The target is a BlaI family transcriptional regulator from an Acidobacteriota bacterium.

Target sequence: MNRKDLHELTDLQIAIMQEVWSRGTASVTDVHDALLDKTGLAKKTIGTMMTRLEKQGFLAHYADGREFIYEPTVTRYEVGRAKMRNVLDHLFGGSLPALVSHALEAKDIAPGDVERVRSLISDWEKRGKKERK

Starting antibody Fv, numbered sequentially along each chain: VH: EVQLQESGPSLVKPSQTLSLTCSVTGDSITKYNWSWIRKFPGNKLEYMGYIDSKGDTYYHPSLKSRISITRDTSKNQYYLQLNSVTTEDTATYYCARWNMRYWGQGTSVTVSS VL: DIVLTQSPATLSVTPGDSVSLSCRASQSIENGLHWYQQKSHESPRLLIKYATNSVSGIPSRFSGSGSGTDFTLSINSVETEDFGMYFCQQAYTPTRTFGGGTKLEIK

Co-folded model of the target and the binder:
């Protein structure tokens, strides 16, 4: 929330963070092995990127024997919110209805997704009424 | 190994500011995020907020108007200030590293006239 | 705001029993749930991180399962030192909300 740089993570940096978030903690070897097929990057390159993410304040590490074990210092939620906010503001003029309309035009909307989204909106409205009381 | 220790007054009068110190040994506070948590009578825990490796802060919304978390990197310490306390702020206060692996032993604070 | 509801509030058992403690989130928090034990006059102790991950130094009789909204802490064959309070905490948003706790006590 105080971090304005959260939306600036590159796709490759997010791929690294996703491996760390999904595992809770990860070594450089863990991330390298998980991303090798997608990226082809050497372990040393992954290690350099994780060190950079640490310097930027997205990761921290501790030693476990001979390895550094990394853990996230930002949440997937915070990064996702920042990315979504950036798209909303810069591509949709801050209009949530415009963003939702665009998403609803997707060709691969699953049969149950619209009903699930309706339920999410309903739940959100119910929570708003409770908090006002 | 990383160790944390809270210090500060055990008694504070209503309307005053509660000020606590967390002293950290075993690592630099500039390399991670550092938290304050409190436990009320009745065993309810509240996450109060944290200071990150760059010195930026997050505060629980219910405390945002009264709370300040700061640090002194030369002393390897970080601090809690809670303004305008009431008896409802009576609690045991803990400092902890953000990954919750390392906690201080806690300091009991009573807010009473 | 994310609310964590822990159940039961109190669980009375005999040493040797196997037990399960429940934590339910008001919305999906993915794997972002931690479990803690707190005994009288002690600081909280992290037992399980990210729903299922073991923590170094925690006995293997403690395990976590679940994702999304429903989470379980399991204790296989409760030992006498296990009695005390158990808390869940969401680590999905920066608010990092705690549940209300479950007291594990001797029957």

All structures and changes in binding described here were predicted, and none was measured.

Heavy N99H was expected to leave the complex about as stable as before. In CDR-H3, Asn99 had packed against the target's Glu71 and hydrogen-bonded to it. Histidine kept the packing, extended it to Pro72 and bonded to the Pro72 backbone instead. One polar contact had apparently been traded for another of similar worth, and the starting design remained the baseline.

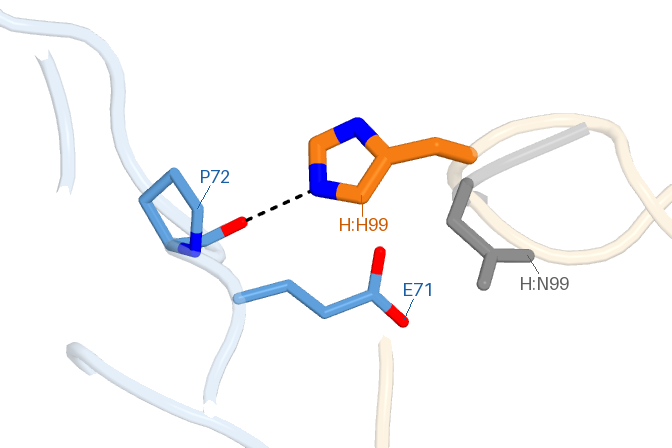
Heavy N99H beside target Glu71 and Pro72, with the old side chain gray, the new one orange and the target's residues blue. Each close-up shows one of several predicted models, with close polar atoms joined by dashes; the text goes by what most predictions agree on, which may be fewer bonds.

Against that baseline, heavy D56Q + light P94Y ranked far lower for predicted binding. Heavy Asp56 in CDR-H2 had only grazed the target's Asn2 and Arg3, whereas light Pro94 in CDR-L3 had rested against Tyr77 and Glu78 in a target helix. The variant could not be placed reliably, so neither substitution could be singled out.

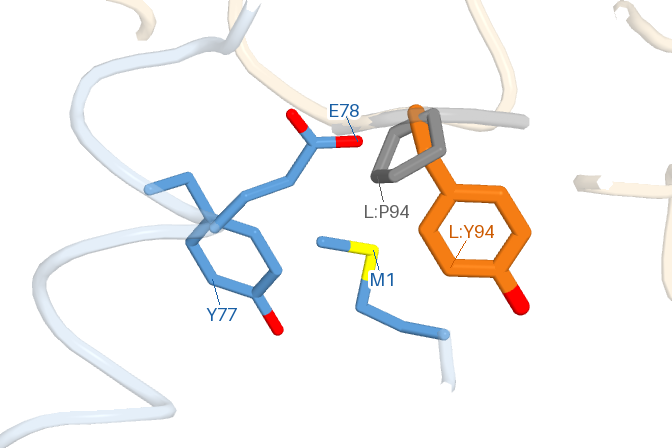
Light P94Y with target Met1, Tyr77 and Glu78.

With heavy Y32W + heavy K54Y, the predicted affinity went down. Tyr32 in CDR-H1 had lain against the target's Ala60, Glu71 and Thr73 and hydrogen-bonded to Glu71. Lys54 in CDR-H2 had touched Gln56 and formed a salt bridge with Asp5, though close to the positive Arg3. Added bulk or the missing charge may have been responsible, but the model settled on no dependable pose.

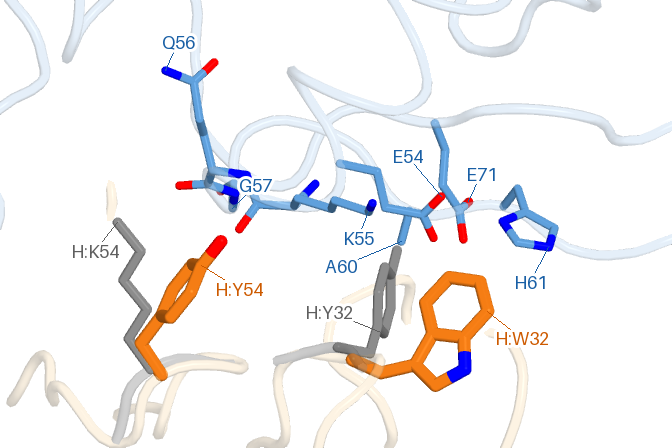
Heavy K54Y + heavy Y32W laid onto the earlier design's pose, with target Glu54, Lys55, Gln56, Gly57, Ala60, His61 and Glu71.

As far as predicted binding went, light E30S was impaired. Glu30 in CDR-L1 had both packed against the target's Arg76 and paired with its charge. The variant's placement was uncertain, but a short, neutral serine would be poorly equipped to do either.

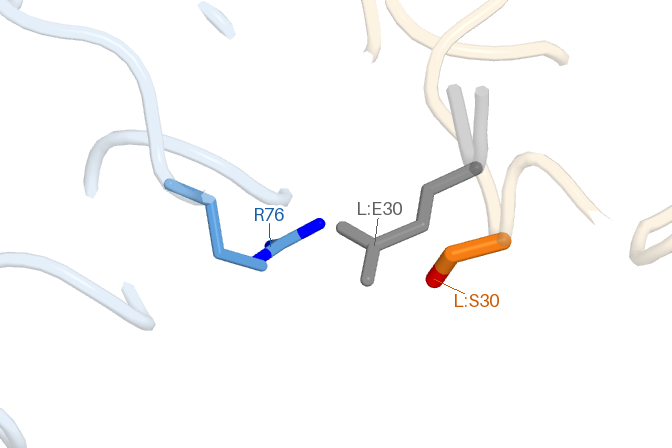
Light E30S next to target Arg76.

Given heavy N33K + light E30H, the antibody was predicted to bind about as strongly as before. In CDR-H1, Lys33 kept the asparagine's hydrogen bond to the backbone of target Thr73 and added packing there. Light His30 only brushed Arg76, giving up the salt bridge, and heavy Asp52 lost its own bridge to the target's Arg3. Gains and losses may have cancelled, and the baseline stood.

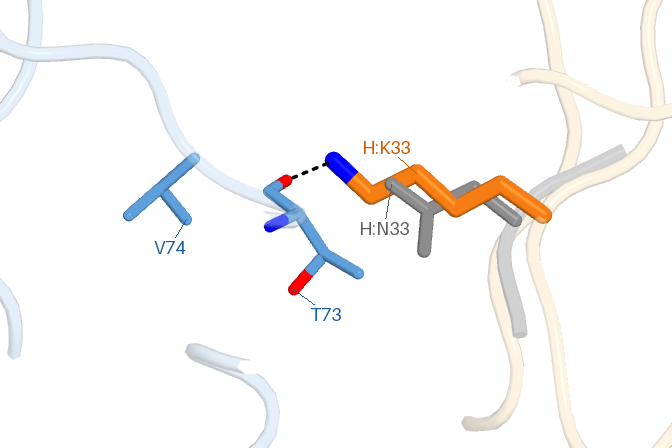
Heavy N33K with target Thr73 and Val74.

The verdict on heavy N99R was that much worse binding was likely. An arginine facing the target's Glu71 looks attractive on paper, yet this variant had no trustworthy pose. Since histidine had been tolerated in place of Asn99, the site may have had room for a compact polar group but not a long, charged one.

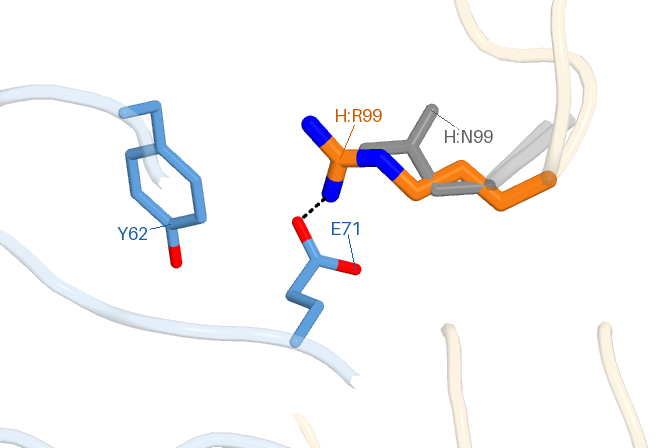
Heavy N99R with target Tyr62 and Glu71.

Heavy W98Q + light T93D was expected to weaken the complex. Heavy Trp98 in CDR-H3 had covered the target's loop residues Thr73 and Thr75, and light Thr93 in CDR-L3 had leaned on Tyr77. Removing the broad indole, or putting a carboxylate against an aromatic ring, could each have been costly. No clear arrangement emerged to distinguish the two.

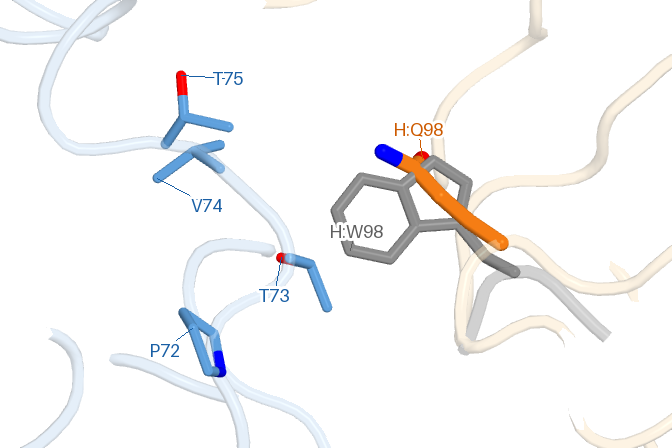
Heavy W98Q with target Pro72, Thr73, Val74 and Thr75.

Compared with the baseline, heavy Y50K + heavy T57S ranked lower for predicted binding. In CDR-H2, Tyr50 had made only glancing contact with the target's Glu78, and Thr57 had bonded to Asn2 through its backbone, which serine could also do in principle. The variant's pose was unresolved, and these modest contacts did not explain the loss.

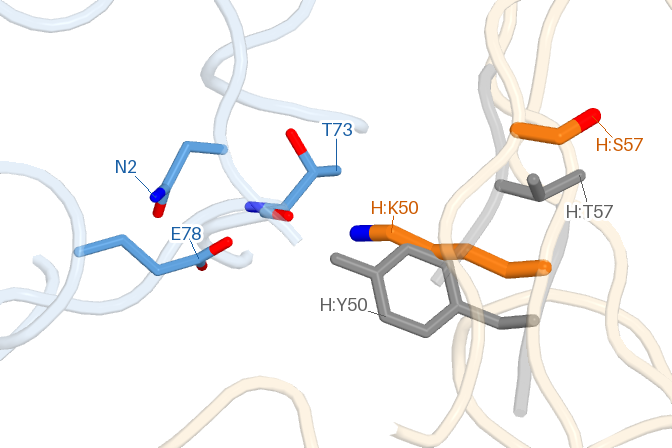
Heavy Y50K + heavy T57S with target Asn2, Thr73 and Glu78.

For heavy Y32M, the predicted affinity went up. Methionine preserved the tyrosine's packing on the target's Ala60, Glu71 and Thr73 without its hydrogen bond to Glu71, and light Tyr92 also lost a backbone bond to Thr75. The contacts alone did not account for the gain, though a flexible, nonpolar chain may have fitted this strand and loop surface better than a rigid ring. The variant became the baseline.

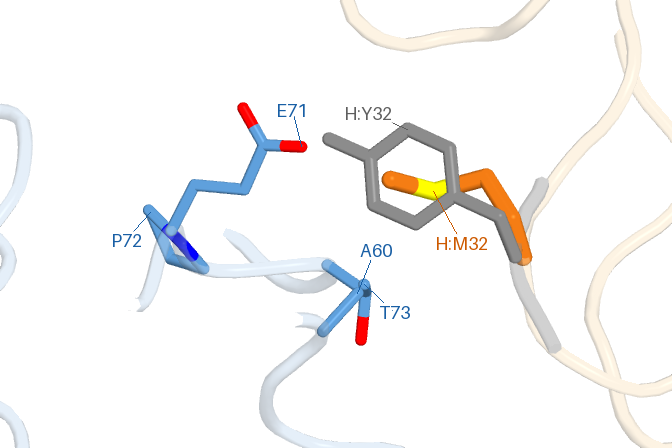
Heavy Y32M with target Ala60, Glu71, Pro72 and Thr73.

In terms of modelled binding, heavy K54T was worse. In the new baseline, Lys54 lay against the target's Arg3 despite their like charges. Threonine removed that apparent repulsion, packed on Met1 and bonded to its backbone. The contacts made this look like a good exchange and gave no clear reason for the decline, so lysine stayed.

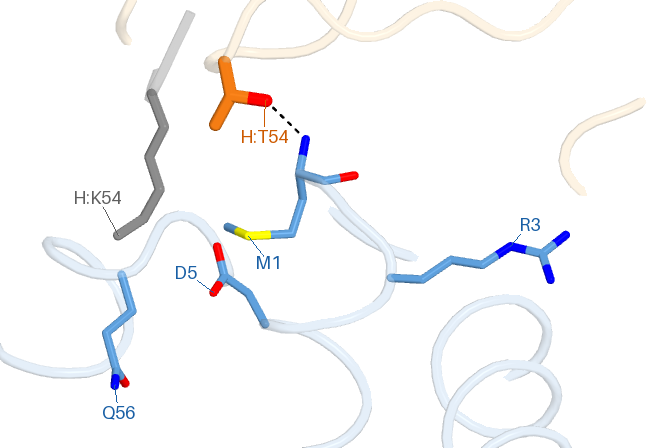
Heavy K54T with target Met1, Arg3, Asp5 and Gln56.

Edited by heavy N33H + light E30F, the antibody was predicted to bind more strongly. Heavy His33 retained the hydrogen bond to the target's Thr73 backbone, and light Phe30 replaced the salt bridge to Arg76 with packing, a natural role for an aromatic ring beside arginine. The pose shifted: light Asn31 gained a bond to Arg76, heavy Asn99 bonded to the Pro72 backbone and heavy Tyr58 reached Met1, while heavy Tyr50 lost a bond to Glu78. The credit could not be divided, and both substitutions entered the baseline.

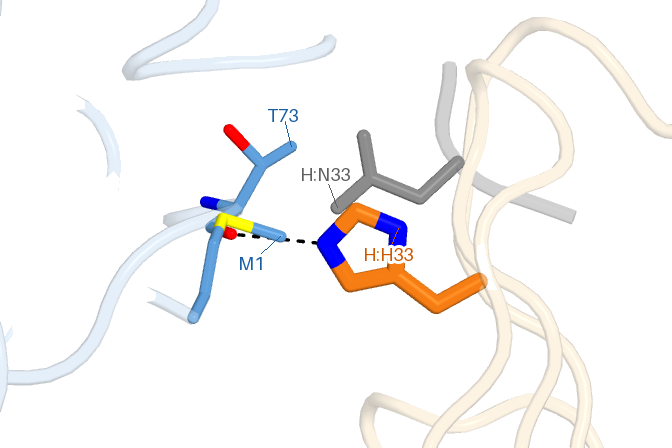
Heavy N33H with target Met1 and Thr73.

Heavy S53M + light P94R came out as likely to bind much worse. In CDR-H2, Ser53 had made no lasting contact, whereas methionine pressed against the target's Gly57 and Thr73. Light Arg94 formed a salt bridge with Glu78 but gave up the proline's packing on Thr75 and Tyr77. Heavy Tyr58 also lost Met1, heavy Asn99 its bond to Pro72, and light Tyr50 its contact with Trp21. The new contacts may have come at the expense of the wider fit, and the pair was dropped.

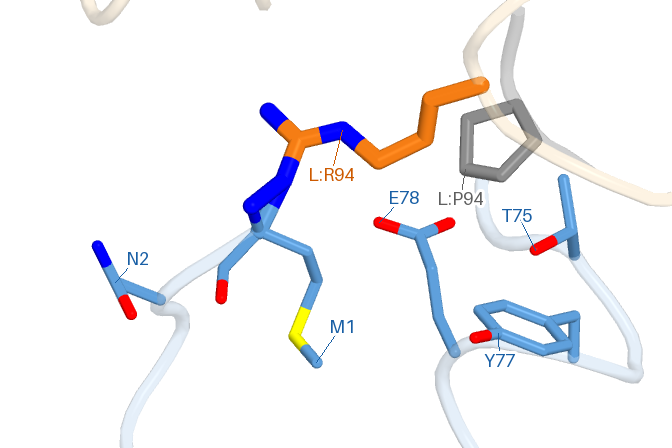
Light P94R with target Met1, Asn2, Thr75, Tyr77 and Glu78.

Light P94R + light R96F was expected to strengthen the complex. Arg94 again packed and paired with the target's Glu78, and this time also hydrogen-bonded to Asn2 and the Met1 backbone. Phe96, in the same loop, only skimmed Thr75, as the arginine before it had. Elsewhere, light Tyr92 gained a main-chain bond with Tyr77 and heavy His33 packed on Thr73. Heavy Lys54 no longer sat close to Arg3, while heavy Tyr58 and Asn99 lost packing on Met1 and Glu71, respectively.

The value of light Arg94 thus seemed to depend on context. Heavy Met53 may have spoiled the previous variant, or removing the nearby positive charge at light 96 may have helped Arg94 settle. Both light substitutions were carried forward.

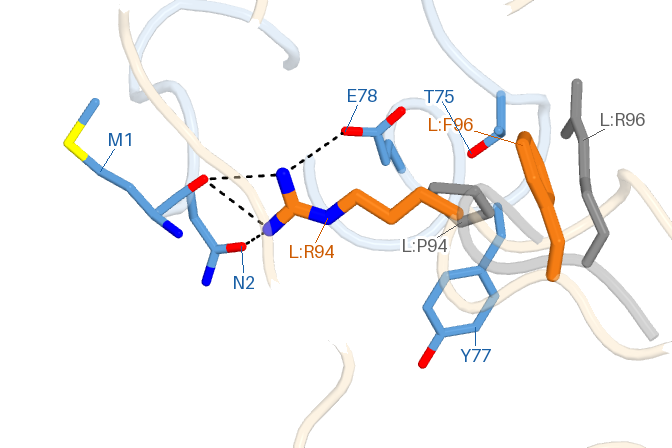
Light P94R + light R96F with target Met1, Asn2, Thr75, Tyr77 and Glu78.

Set against this baseline, light R94S ranked lower for predicted binding. Serine made only faint contact with the target's Thr75 and Glu78, losing the salt bridge and both bonds to the N-terminal residues. Heavy Tyr58 regained Met1, but heavy Lys54 was again near Arg3. This single change suggested that the arginine itself contributed.

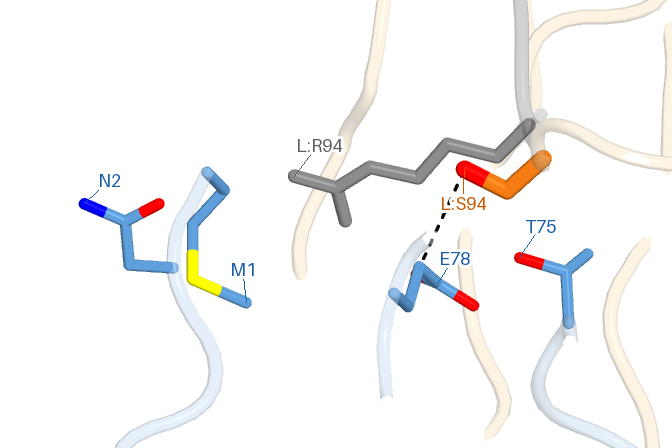
Light R94S with target Met1, Asn2, Thr75 and Glu78.

With light R94Y, the predicted affinity fell. Tyrosine was large enough to pack on the target's Met1 and Glu78, and heavy Asn99 recovered its packing on Glu71, but the arginine's polar contacts were gone. Bulk alone apparently could not replace its charge and hydrogen-bond donors, so Arg94 was kept.

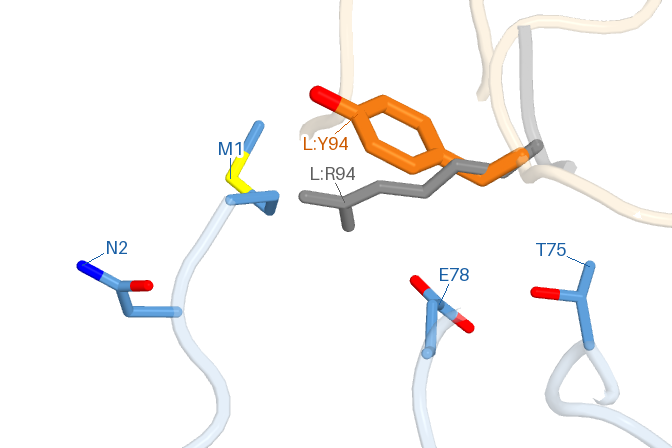
Light R94Y with target Met1, Asn2, Thr75 and Glu78.

For predicted binding, light N31T was severely impaired. Asn31 in CDR-L1 had linked two target helices, hydrogen-bonding to the backbone of Trp21 and Ser22 and to Arg76. Threonine bonded to Tyr77 instead, and the pose moved. Light Phe30 slid from Arg76 to Tyr77, light Asn53 lost its packing on Arg23, and light Tyr92 lost its bond to Thr75. New contacts from light Gly32 to Tyr77 and heavy Tyr58 to Met1 did not compensate. The amide had probably been holding this edge of the interface in register.

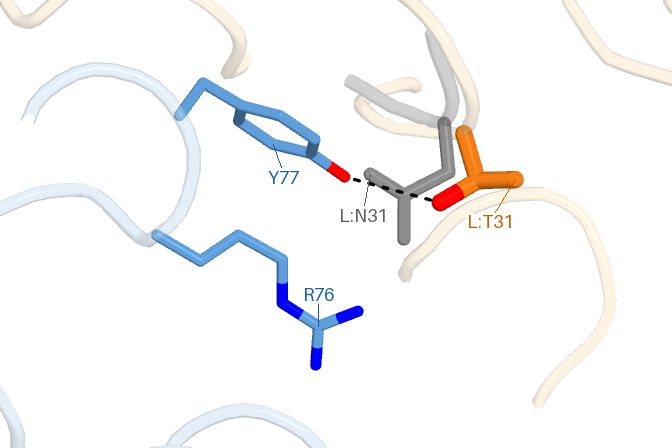
Light N31T with target Arg76 and Tyr77, the old binder laid onto the new pose.

The best design overall carried heavy Y32M + heavy N33H + light E30F + light P94R + light R96F. It ranked far above the start for predicted binding, and its interface was modelled with confidence.

Final sequence: VH: EVQLQESGPSLVKPSQTLSLTCSVTGDSITKMHWSWIRKFPGNKLEYMGYIDSKGDTYYHPSLKSRISITRDTSKNQYYLQLNSVTTEDTATYYCARWNMRYWGQGTSVTVSS VL: DIVLTQSPATLSVTPGDSVSLSCRASQSIFNGLHWYQQKSHESPRLLIKYATNSVSGIPSRFSGSGSGTDFTLSINSVETEDFGMYFCQQAYTRTFTFGGGTKLEIK

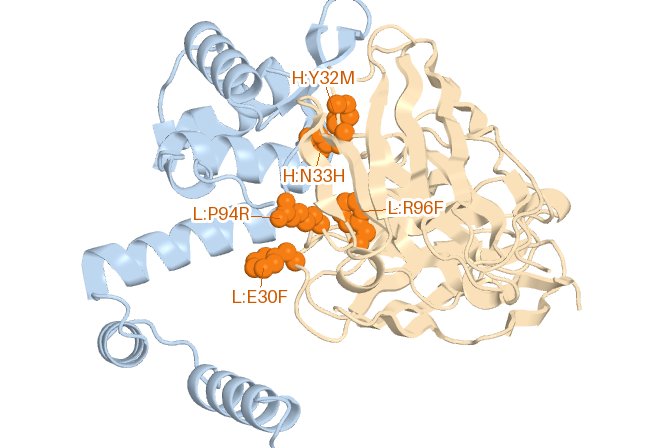
The whole final complex, with the target pale blue, the binder pale orange and side chains that differ from the start as orange spheres.

The predictions favored a binder that followed the target from Glu71 to Glu78. On the heavy chain, that meant a flexible, nonpolar methionine at 32 against Glu71 and Thr73, a donor such as histidine at 33 for the Thr73 backbone, and the broad Trp98 over Thr73 to Thr75. Glu71 was met by a salt bridge from Arg97 and a compact polar residue at 99.

On the light chain, they favored a residue at 30 able to engage the target's Arg76, with phenylalanine succeeding alongside heavy His33, and asparagine at 31 to tie Arg76 to the Trp21 and Ser22 backbone. Tyr92 and Thr93 lay along Tyr77, while Lys49, Tyr50 and Asn53 covered the target from Ser22 to Thr25. With Phe96 in place, position 94 favored a long, positive side chain that joined Glu78 to Met1 and Asn2.

The predictions argued against arginine at heavy 99, threonine at heavy 54 or light 31, serine at light 30, and serine or tyrosine in place of light Arg94. Replacing heavy Trp98 and enlarging heavy 32 or 53 also fared badly, though only as parts of pairs. An extra salt bridge or hydrogen bond was no guarantee of better predicted binding, particularly when contacts elsewhere were lost.